The nanobody covered a surface formed by a helical stretch, the loop that follows it and the adjoining strands of its target, a GyrI-like small molecule binding domain-containing protein from Streptomyces.

Target sequence: MRYRIVEKEEFRVVGRKARVPLVHEGGNPAIAGFVRGIGPETLGRITALSDQGPAGIVGVSDRLDPSRAEGTELDYHHGVVTCAEAPEDMDVLAVPAGI

Starting nanobody sequence: QVQLVESGGGLVQAGGSLRLSCAASGRTDNIYLMGWFRQAQGKEREFVATIIVSGGSAYYTNSVKGRFTISRDDATNTVYLQMNSLKPEDTAIYYCAAYVDDDSGVYYWSEEDNYWGQGTQVTVSS

Structure prediction before any mutation:
Amino acid sequence: MRYRIVEKEEFRVVGRKARVPLVHEGGNPAIAGFVRGIGPETLGRITALSDQGPAGIVGVSDRLDPSRAEGTELDYHHGVVTCAEAPEDMDVLAVPAGI
Amino acid sequence: QVQLVESGGGLVQAGGSLRLSCAASGRTDNIYLMGWFRQAQGKEREFVATIIVSGGSAYYTNSVKGRFTISRDDATNTVYLQMNSLKPEDTAIYYCAAYVDDDSGVYYWSEEDNYWGQGTQVTVSS
Repeated sequence: MRYRIVEKEEFRVVGRKARVPLVHEGGNPAIAGFVRGIGPETLGRITALSDQGPAGIVGVSDRLDPSRAEGTELDYHHGVVTCAEAPEDMDVLAVPAGI
Repeated sequence: QVQLVESGGGLVQAGGSLRLSCAASGRTDNIYLMGWFRQAQGKEREFVATIIVSGGSAYYTNSVKGRFTISRDDATNTVYLQMNSLKPEDTAIYYCAAYVDDDSGVYYWSEEDNYWGQGTQVTVSS
């Protein structure tokens, strides 16, 4: 496993987000349905913003319920790591410097 | 499962041209996007270009716009990257990648989940 430490720069995940239930075991049907609904044109536009490592699309969860209990909600972000300005029709998750 | 095979790399002088090919085989009916990434020695892999399988829209990183053209042959599931006006900073291993929707909804671009192929070396000398 390769360590990555971002010490000097904050970065963002830009893409689309959905509020979904937390699922502890197996796949998450709400995430799968959400991702399929984004569509290839929007995925292409998201991909083109990728300018920081790791390259390509990533999935990141945020705003979890403190209990972490199954069925509680979270924001799932499907996007790219970028320093570029986000288009108006996309969602932004700001990630502080560091892990 | 999709399999991607890159070819067409080589050594070229600055200002020259190369055309890379990526042939997709295996399961190809679930590919949404195909594209190219590159990795220069000592650097992280970076996005270069992508093409949407339906409709053929193409997107590029800023440093290659106007010089590189991505295209796709529908009949052969092959994607090409035409690289013109090459510069030494274009030197890298070029990797083909596909974004797929499998039965579980997993996308293909993640390094943890997918094989990027072996890559093809492009070297641009000044």

All structures and effects on binding described here were computed by a prediction model, and none was measured in the laboratory. Residues are numbered sequentially along each chain, not by an antibody scheme. Each round applied several mutations to the parent, the best nanobody so far, and was judged against it.

At the outset, the nanobody's CDR1 lay against target Pro40 and Leu43, and its CDR2 hydrogen-bonded to target Glu41. The framework covered target Thr47, Ala48, Ala55 and Gly56, while CDR3 reached target Arg36, Leu43, Ile57 and His78.

The first round combined I52V in CDR2 with D103E and V106Y in CDR3, and predicted binding improved. Val52 kept the isoleucine's packing against target Pro40 and Glu41. Glu103 formed a backbone hydrogen bond to target Arg36, which the aspartate had only grazed, and Tyr106 rested on target Gly26 and Gly27, where valine had found no steady partner. The pose also shifted, so the gain could not be assigned to one mutation. All three were carried forward.

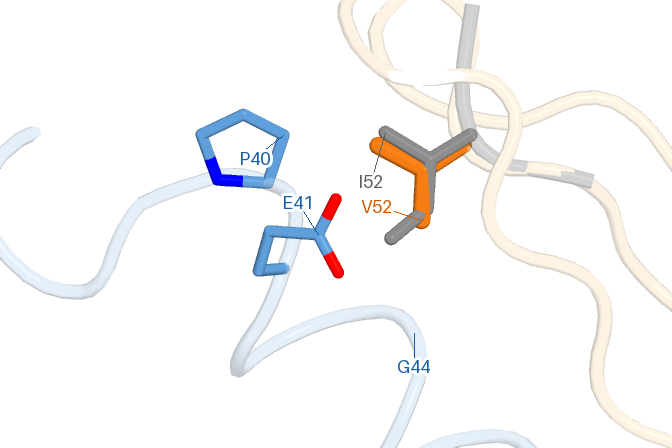
I52V beside target Pro40, Glu41 and Gly44, with the old side chain in gray, the new one in orange and target residues in blue. Only one of the repeated predictions is pictured each time, with dashes for its possible hydrogen bonds; the text goes by what most predictions agree on, which may be fewer bonds.

With S57G, Y99E and E111F in the second round, the modelled interaction became much weaker. Gly57 lacked the CDR2 serine's hydrogen bond to target Glu41. In CDR3, Tyr99 had packed against target Leu43 and Ile57 and bonded to His78, whereas Glu99 kept only Ile57 and engaged Thr47. Placing a charge beside these hydrophobic residues may have cost more than Phe111 gained by reaching target Pro54 and Val58.

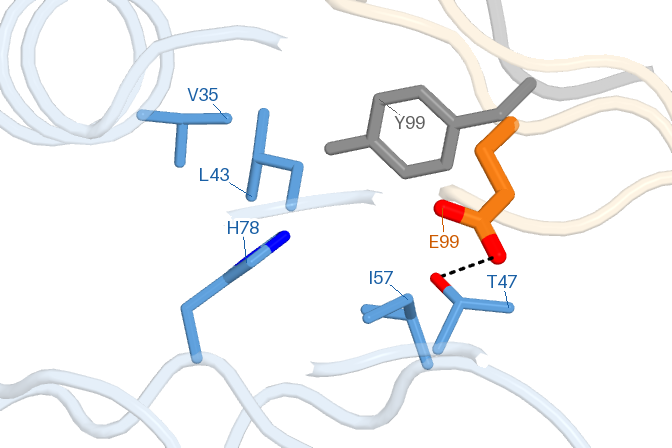
Y99E among target Val35, Leu43, Thr47, Ile57 and His78.

Round three introduced Y32V, V52K and Y59H, and predicted binding fell sharply. The model could not place this variant reliably. In the parent, CDR1 Tyr32 had covered target Pro40 and Leu43, Val52 had met Pro40 and Glu41, and CDR2 Tyr59 had bonded to Glu41 while lying along Gly44, Arg45 and Ala48. Shrinking two aromatic residues and adding a charge at once plausibly spoiled the fit to the helix.

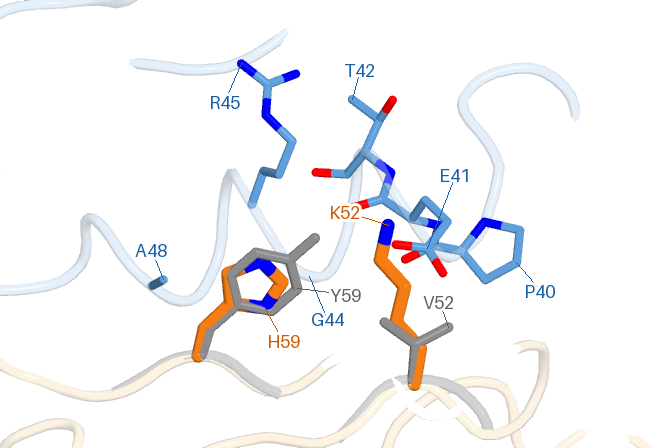
Y59H and V52K, laid onto the parent's pose, near target Pro40, Glu41, Gly44, Arg45 and Ala48.

L33N, S57W and Y99L followed in round four and greatly weakened the modelled interaction. Again no dependable pose emerged. The mutations put a polar amide where CDR1 Leu33 had touched target Leu43 and Gly44, a bulky ring where Ser57 had bonded to target Glu41, and a side chain unable to hydrogen-bond where Tyr99 had reached target His78. Their separate costs remained unknown.

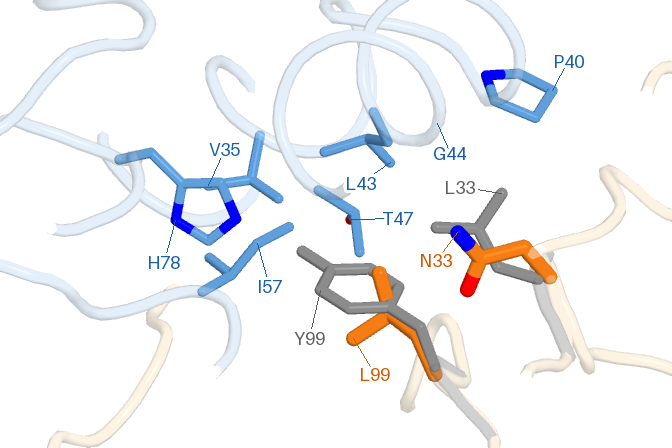
Y99L and L33N, laid onto the parent's pose, near target Leu43, Gly44, Ile57 and His78.

Round five tested G55S, E112Y and D113F, which strengthened the modelled interaction. In CDR2, Ser55 added a hydrogen bond to target Glu41, which glycine had scarcely approached. The two acidic CDR3 residues had contributed little contact. In their place, Tyr112 paired its backbone with target Ile57, packed against Ile57, Val58 and His78 and bonded to Tyr76, while Phe113 covered target Thr47 and Gly56. Aromatic rings probably suited this largely uncharged patch better than carboxylates, which are costly to bury. This variant became the parent.

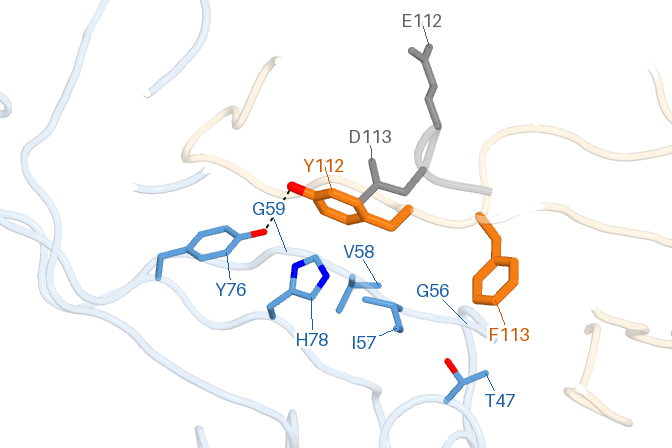
E112Y and D113F with target Thr47, Gly56, Ile57, Val58, Tyr76 and His78, the old binder laid onto the new pose.

Pairing W109R with E111F in round six improved predicted binding. Trp109 had packed against target Phe11, Pro54, Val58 and Val60, whereas Arg109 only brushed Gly59 and Tyr76. Phe111, however, covered target Pro54 and Val58, where glutamate had met Pro54 alone. The aromatic cover of this hydrophobic spot thus seemed to pass from one CDR3 position to another. Both mutations were retained, although E111F had also been part of the second round's losing combination.

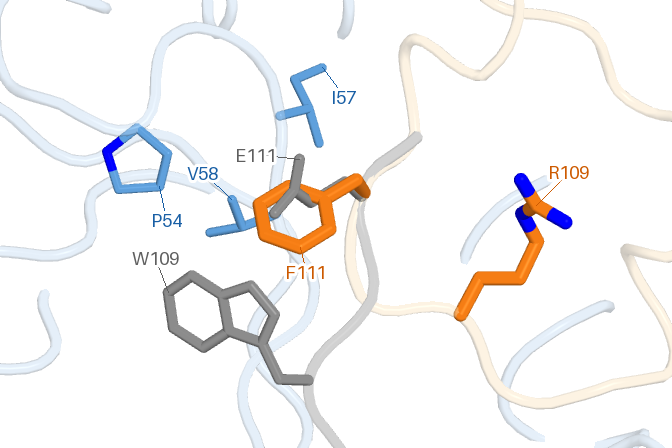
W109R and E111F near target Pro54, Ile57 and Val58, the old binder laid onto the new pose.

In round seven, S55H, Y99W and D101Q reduced predicted binding severely. The variant had no trustworthy pose, so only the parent's contacts offered clues. Neutral Gln101 could not reproduce the salt bridge from CDR3 Asp101 to target Arg36. Larger rings also replaced Ser55 at target Glu41 and Tyr99 beside target Leu43 and Ile57, and may have crowded those sites.

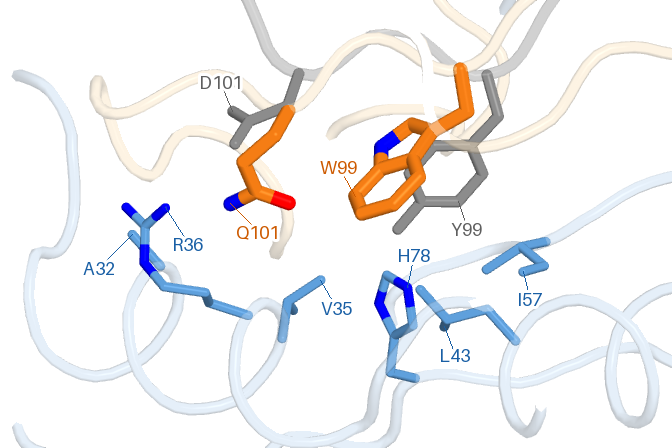
Y99W and D101Q near target Arg36, Leu43, Ile57 and His78.

The eighth round brought T50S, Y106M and S110N, and the modelled interaction grew weaker. CDR2 Thr50 had packed against target Thr47, but serine, one methyl group smaller, hardly reached it. Met106 lost the tyrosine's light touch on target Gly26 and Gly27, and framework Phe47 lost target Ser50. Asn110 preserved the main-chain hydrogen bond to target Gly59, making lost packing the likelier explanation.

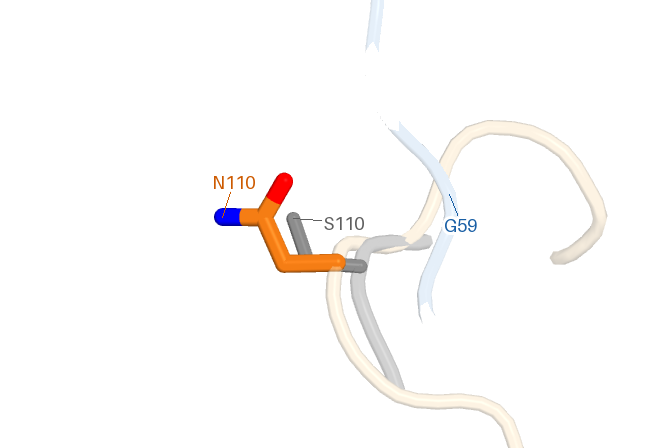
S110N beside target Gly59.

T50D, Y112F and F113Y made up round nine, and a large drop in predicted binding resulted. The model settled on no convincing arrangement. Aspartate brought a charge to the position that had packed against target Thr47, and Phe112 lacked the hydroxyl suited to bonding with target Tyr76. Tyr113 added a hydroxyl to the ring that had covered target Thr47 and Gly56. This round could not distinguish their effects.

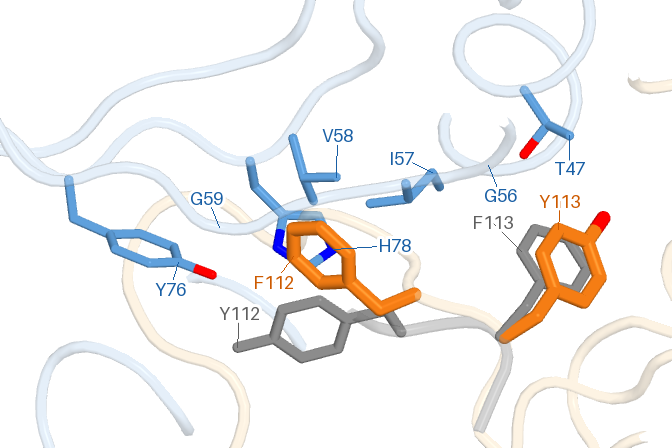
Y112F and F113Y, laid onto the parent's pose, near target Thr47, Gly56, Ile57, Tyr76 and His78.

Round ten paired Y32F with Y99P and left predicted binding essentially unchanged. Phe32 touched target Pro40 instead of Leu43, and Pro99 made none of the tyrosine's contacts. Meanwhile, the nanobody's Tyr112 gained target Val35 and Leu43 while giving up Val58 and its bond to Tyr76. This rearrangement may have compensated, and it suggested that Tyr99 was dispensable in some settings. The parent was kept.

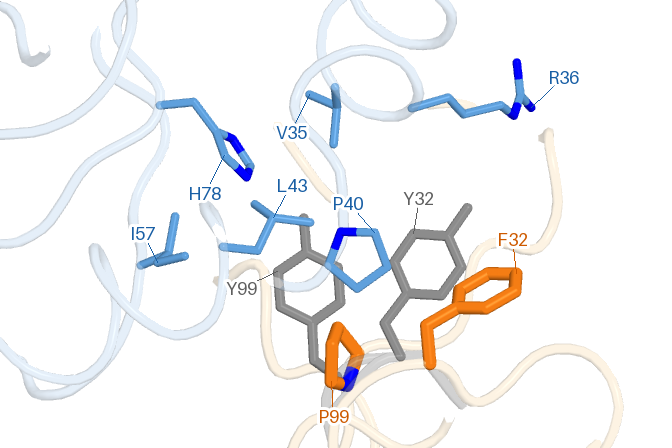
Y32F and Y99P near target Val35, Arg36, Pro40, Leu43, Ile57 and His78.

The modelled interaction became stronger with Y32W, Y107S and S110G in round eleven. Trp32 spanned target Arg36, Pro40 and Leu43, where the parent's tyrosine had packed against Leu43 alone, as might be expected of a broader ring. Ser107, like the tyrosine before it, made only glancing contact, and Gly110 kept the main-chain bond to target Gly59. Nearby, the nanobody's Ser104 gained a backbone bond to target Gly27, and its Tyr106 settled against target Ile31 and Ala32. Both the larger ring and an adjusted CDR3 may have helped, and all three mutations entered the parent.

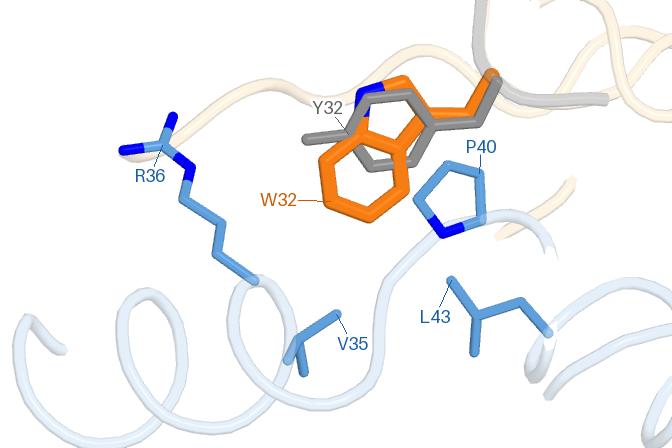
Y32W beside target Val35, Arg36, Pro40 and Leu43.

Round twelve applied S57T, E103D and F113L, and predicted binding was reduced. Thr57 still bonded to target Glu41, although the nanobody's Tyr59 no longer did. The shorter Asp103 preserved the glutamate's salt bridge to target Arg36 but not its packing. Leu113 made no lasting contact where phenylalanine had covered target Thr47, Gly56 and Ile57. These conservative exchanges therefore appeared to sacrifice close fit.

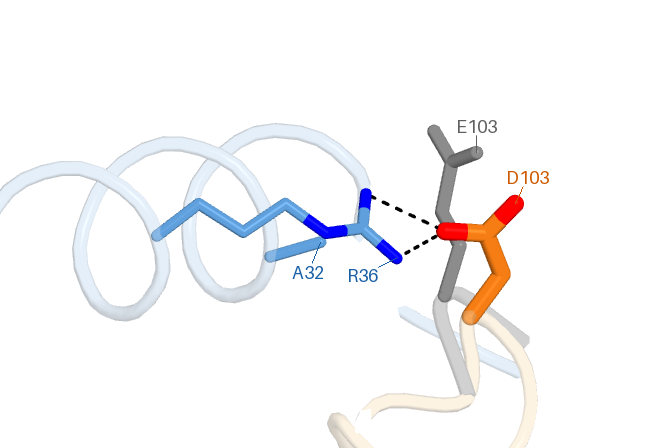
E103D beside target Ala32 and Arg36.

In round thirteen, T50H, Y112L and F113L weakened the modelled interaction. His50 kept the contact with target Thr47 and added a bond to the backbone of Gly44. Leu112, however, touched only target Pro54, abandoning the tyrosine's network around Ile57, Tyr76 and His78. Leu113 took over the backbone pairing with target Ile57 and packed against Ile57 and Val58, but left Thr47 and Gly56. Two leucines apparently could not cover what two rings had.

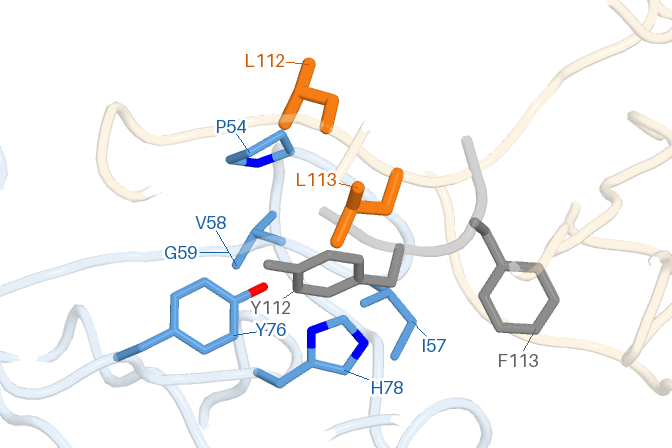
Y112L and F113L near target Pro54, Ile57, Val58, Tyr76 and His78, the old binder laid onto the new pose.

S107T, R109E and F113Y, tried in round fourteen, made no appreciable difference to predicted binding. Positions 107 and 109 of the nanobody stayed at the fringe of the interface, which probably explained why a charge reversal was tolerated. Tyr113 retained the phenylalanine's packing and added a hydrogen bond to target Thr47, suggesting that F113Y alone had not caused the loss in round nine. The parent remained in place.

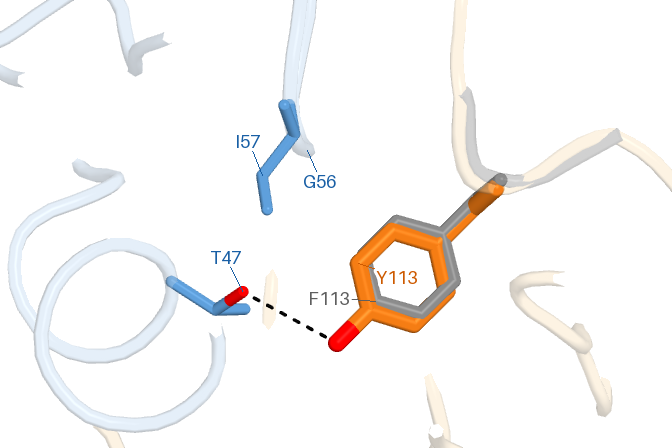
F113Y beside target Thr47, Gly56 and Ile57.

For round fifteen the mutations were A58P, Y108G and R109G, and the modelled interaction held about level. Neither alanine nor proline at CDR2 position 58 steadily touched the target, and Gly109 was as peripheral as arginine. Gly108 kept a backbone hydrogen bond to target Ser61 but lost the tyrosine's packing against Leu22, Ser61 and Leu74. The contacts did not explain why that loss was harmless, and the variant was not adopted.

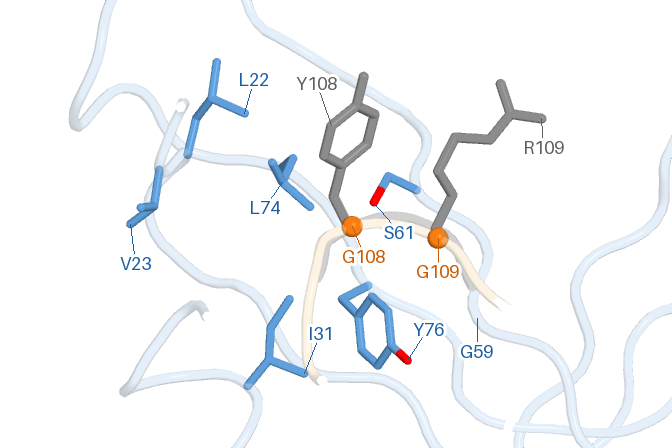
Y108G and R109G near target Leu22, Gly59, Ser61, Leu74 and Tyr76.

Round sixteen combined E103P with Y108G and R109G, and predicted binding was about the same as the parent's. Gly108 again lost the ring's packing but held target Ser61 through its backbone, while Gly109 stayed marginal. Pro103 gave up the salt bridge to target Arg36, suggesting that this second acidic partner, alongside the nanobody's Asp101, was optional.

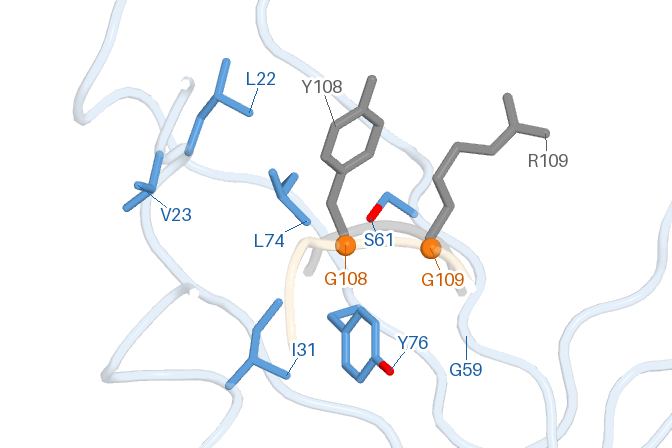
Y108G and R109G with target Leu22, Val23, Gly59, Ser61, Leu74 and Tyr76.

The best design overall came from round eleven and accumulated the mutations of rounds one, five, six and eleven. Its interface was modelled with confidence, and its predicted binding was far stronger than that of the starting nanobody.

Final nanobody sequence: QVQLVESGGGLVQAGGSLRLSCAASGRTDNIWLMGWFRQAQGKEREFVATIVVSSGSAYYTNSVKGRFTISRDDATNTVYLQMNSLKPEDTAIYYCAAYVDDESGYSYRGFYFNYWGQGTQVTVSS

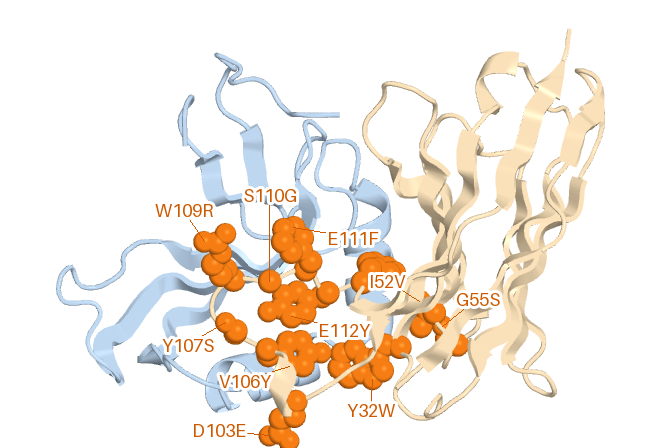
The whole final complex, with the target in pale blue, the nanobody in pale orange and side chains that differ from the start as orange spheres.

Because mutations were always tested together, the preferences at single positions remained inferences. Along the target's helical face, the predictions favored a broad ring at nanobody position 32 over target Arg36, Pro40 and Leu43, supported by hydrophobic residues at 33 and 52. They favored nanobody Ser55, Ser57 and Tyr59 as hydrogen-bond donors to target Glu41, Thr50 against target Thr47, and an acid at 101 facing target Arg36. Across the target's loop and strands from Pro54 to Gly59, they favored aromatic residues at nanobody positions 111 to 113, with tyrosine at 112 and phenylalanine or tyrosine at 113. Main-chain bonds to target Ile57, Gly59 and Ser61 accompanied this packing, while nanobody positions 58, 103 and 107 to 109 tolerated some variation.

The predictions argued against acids at nanobody positions 112 and 113, leucine in place of those rings, and bulky replacements for the CDR2 serines. Every variant that altered nanobody Thr50 fared worse, as did those with glutamate, leucine or tryptophan at 99, where only proline was tolerated in place of tyrosine.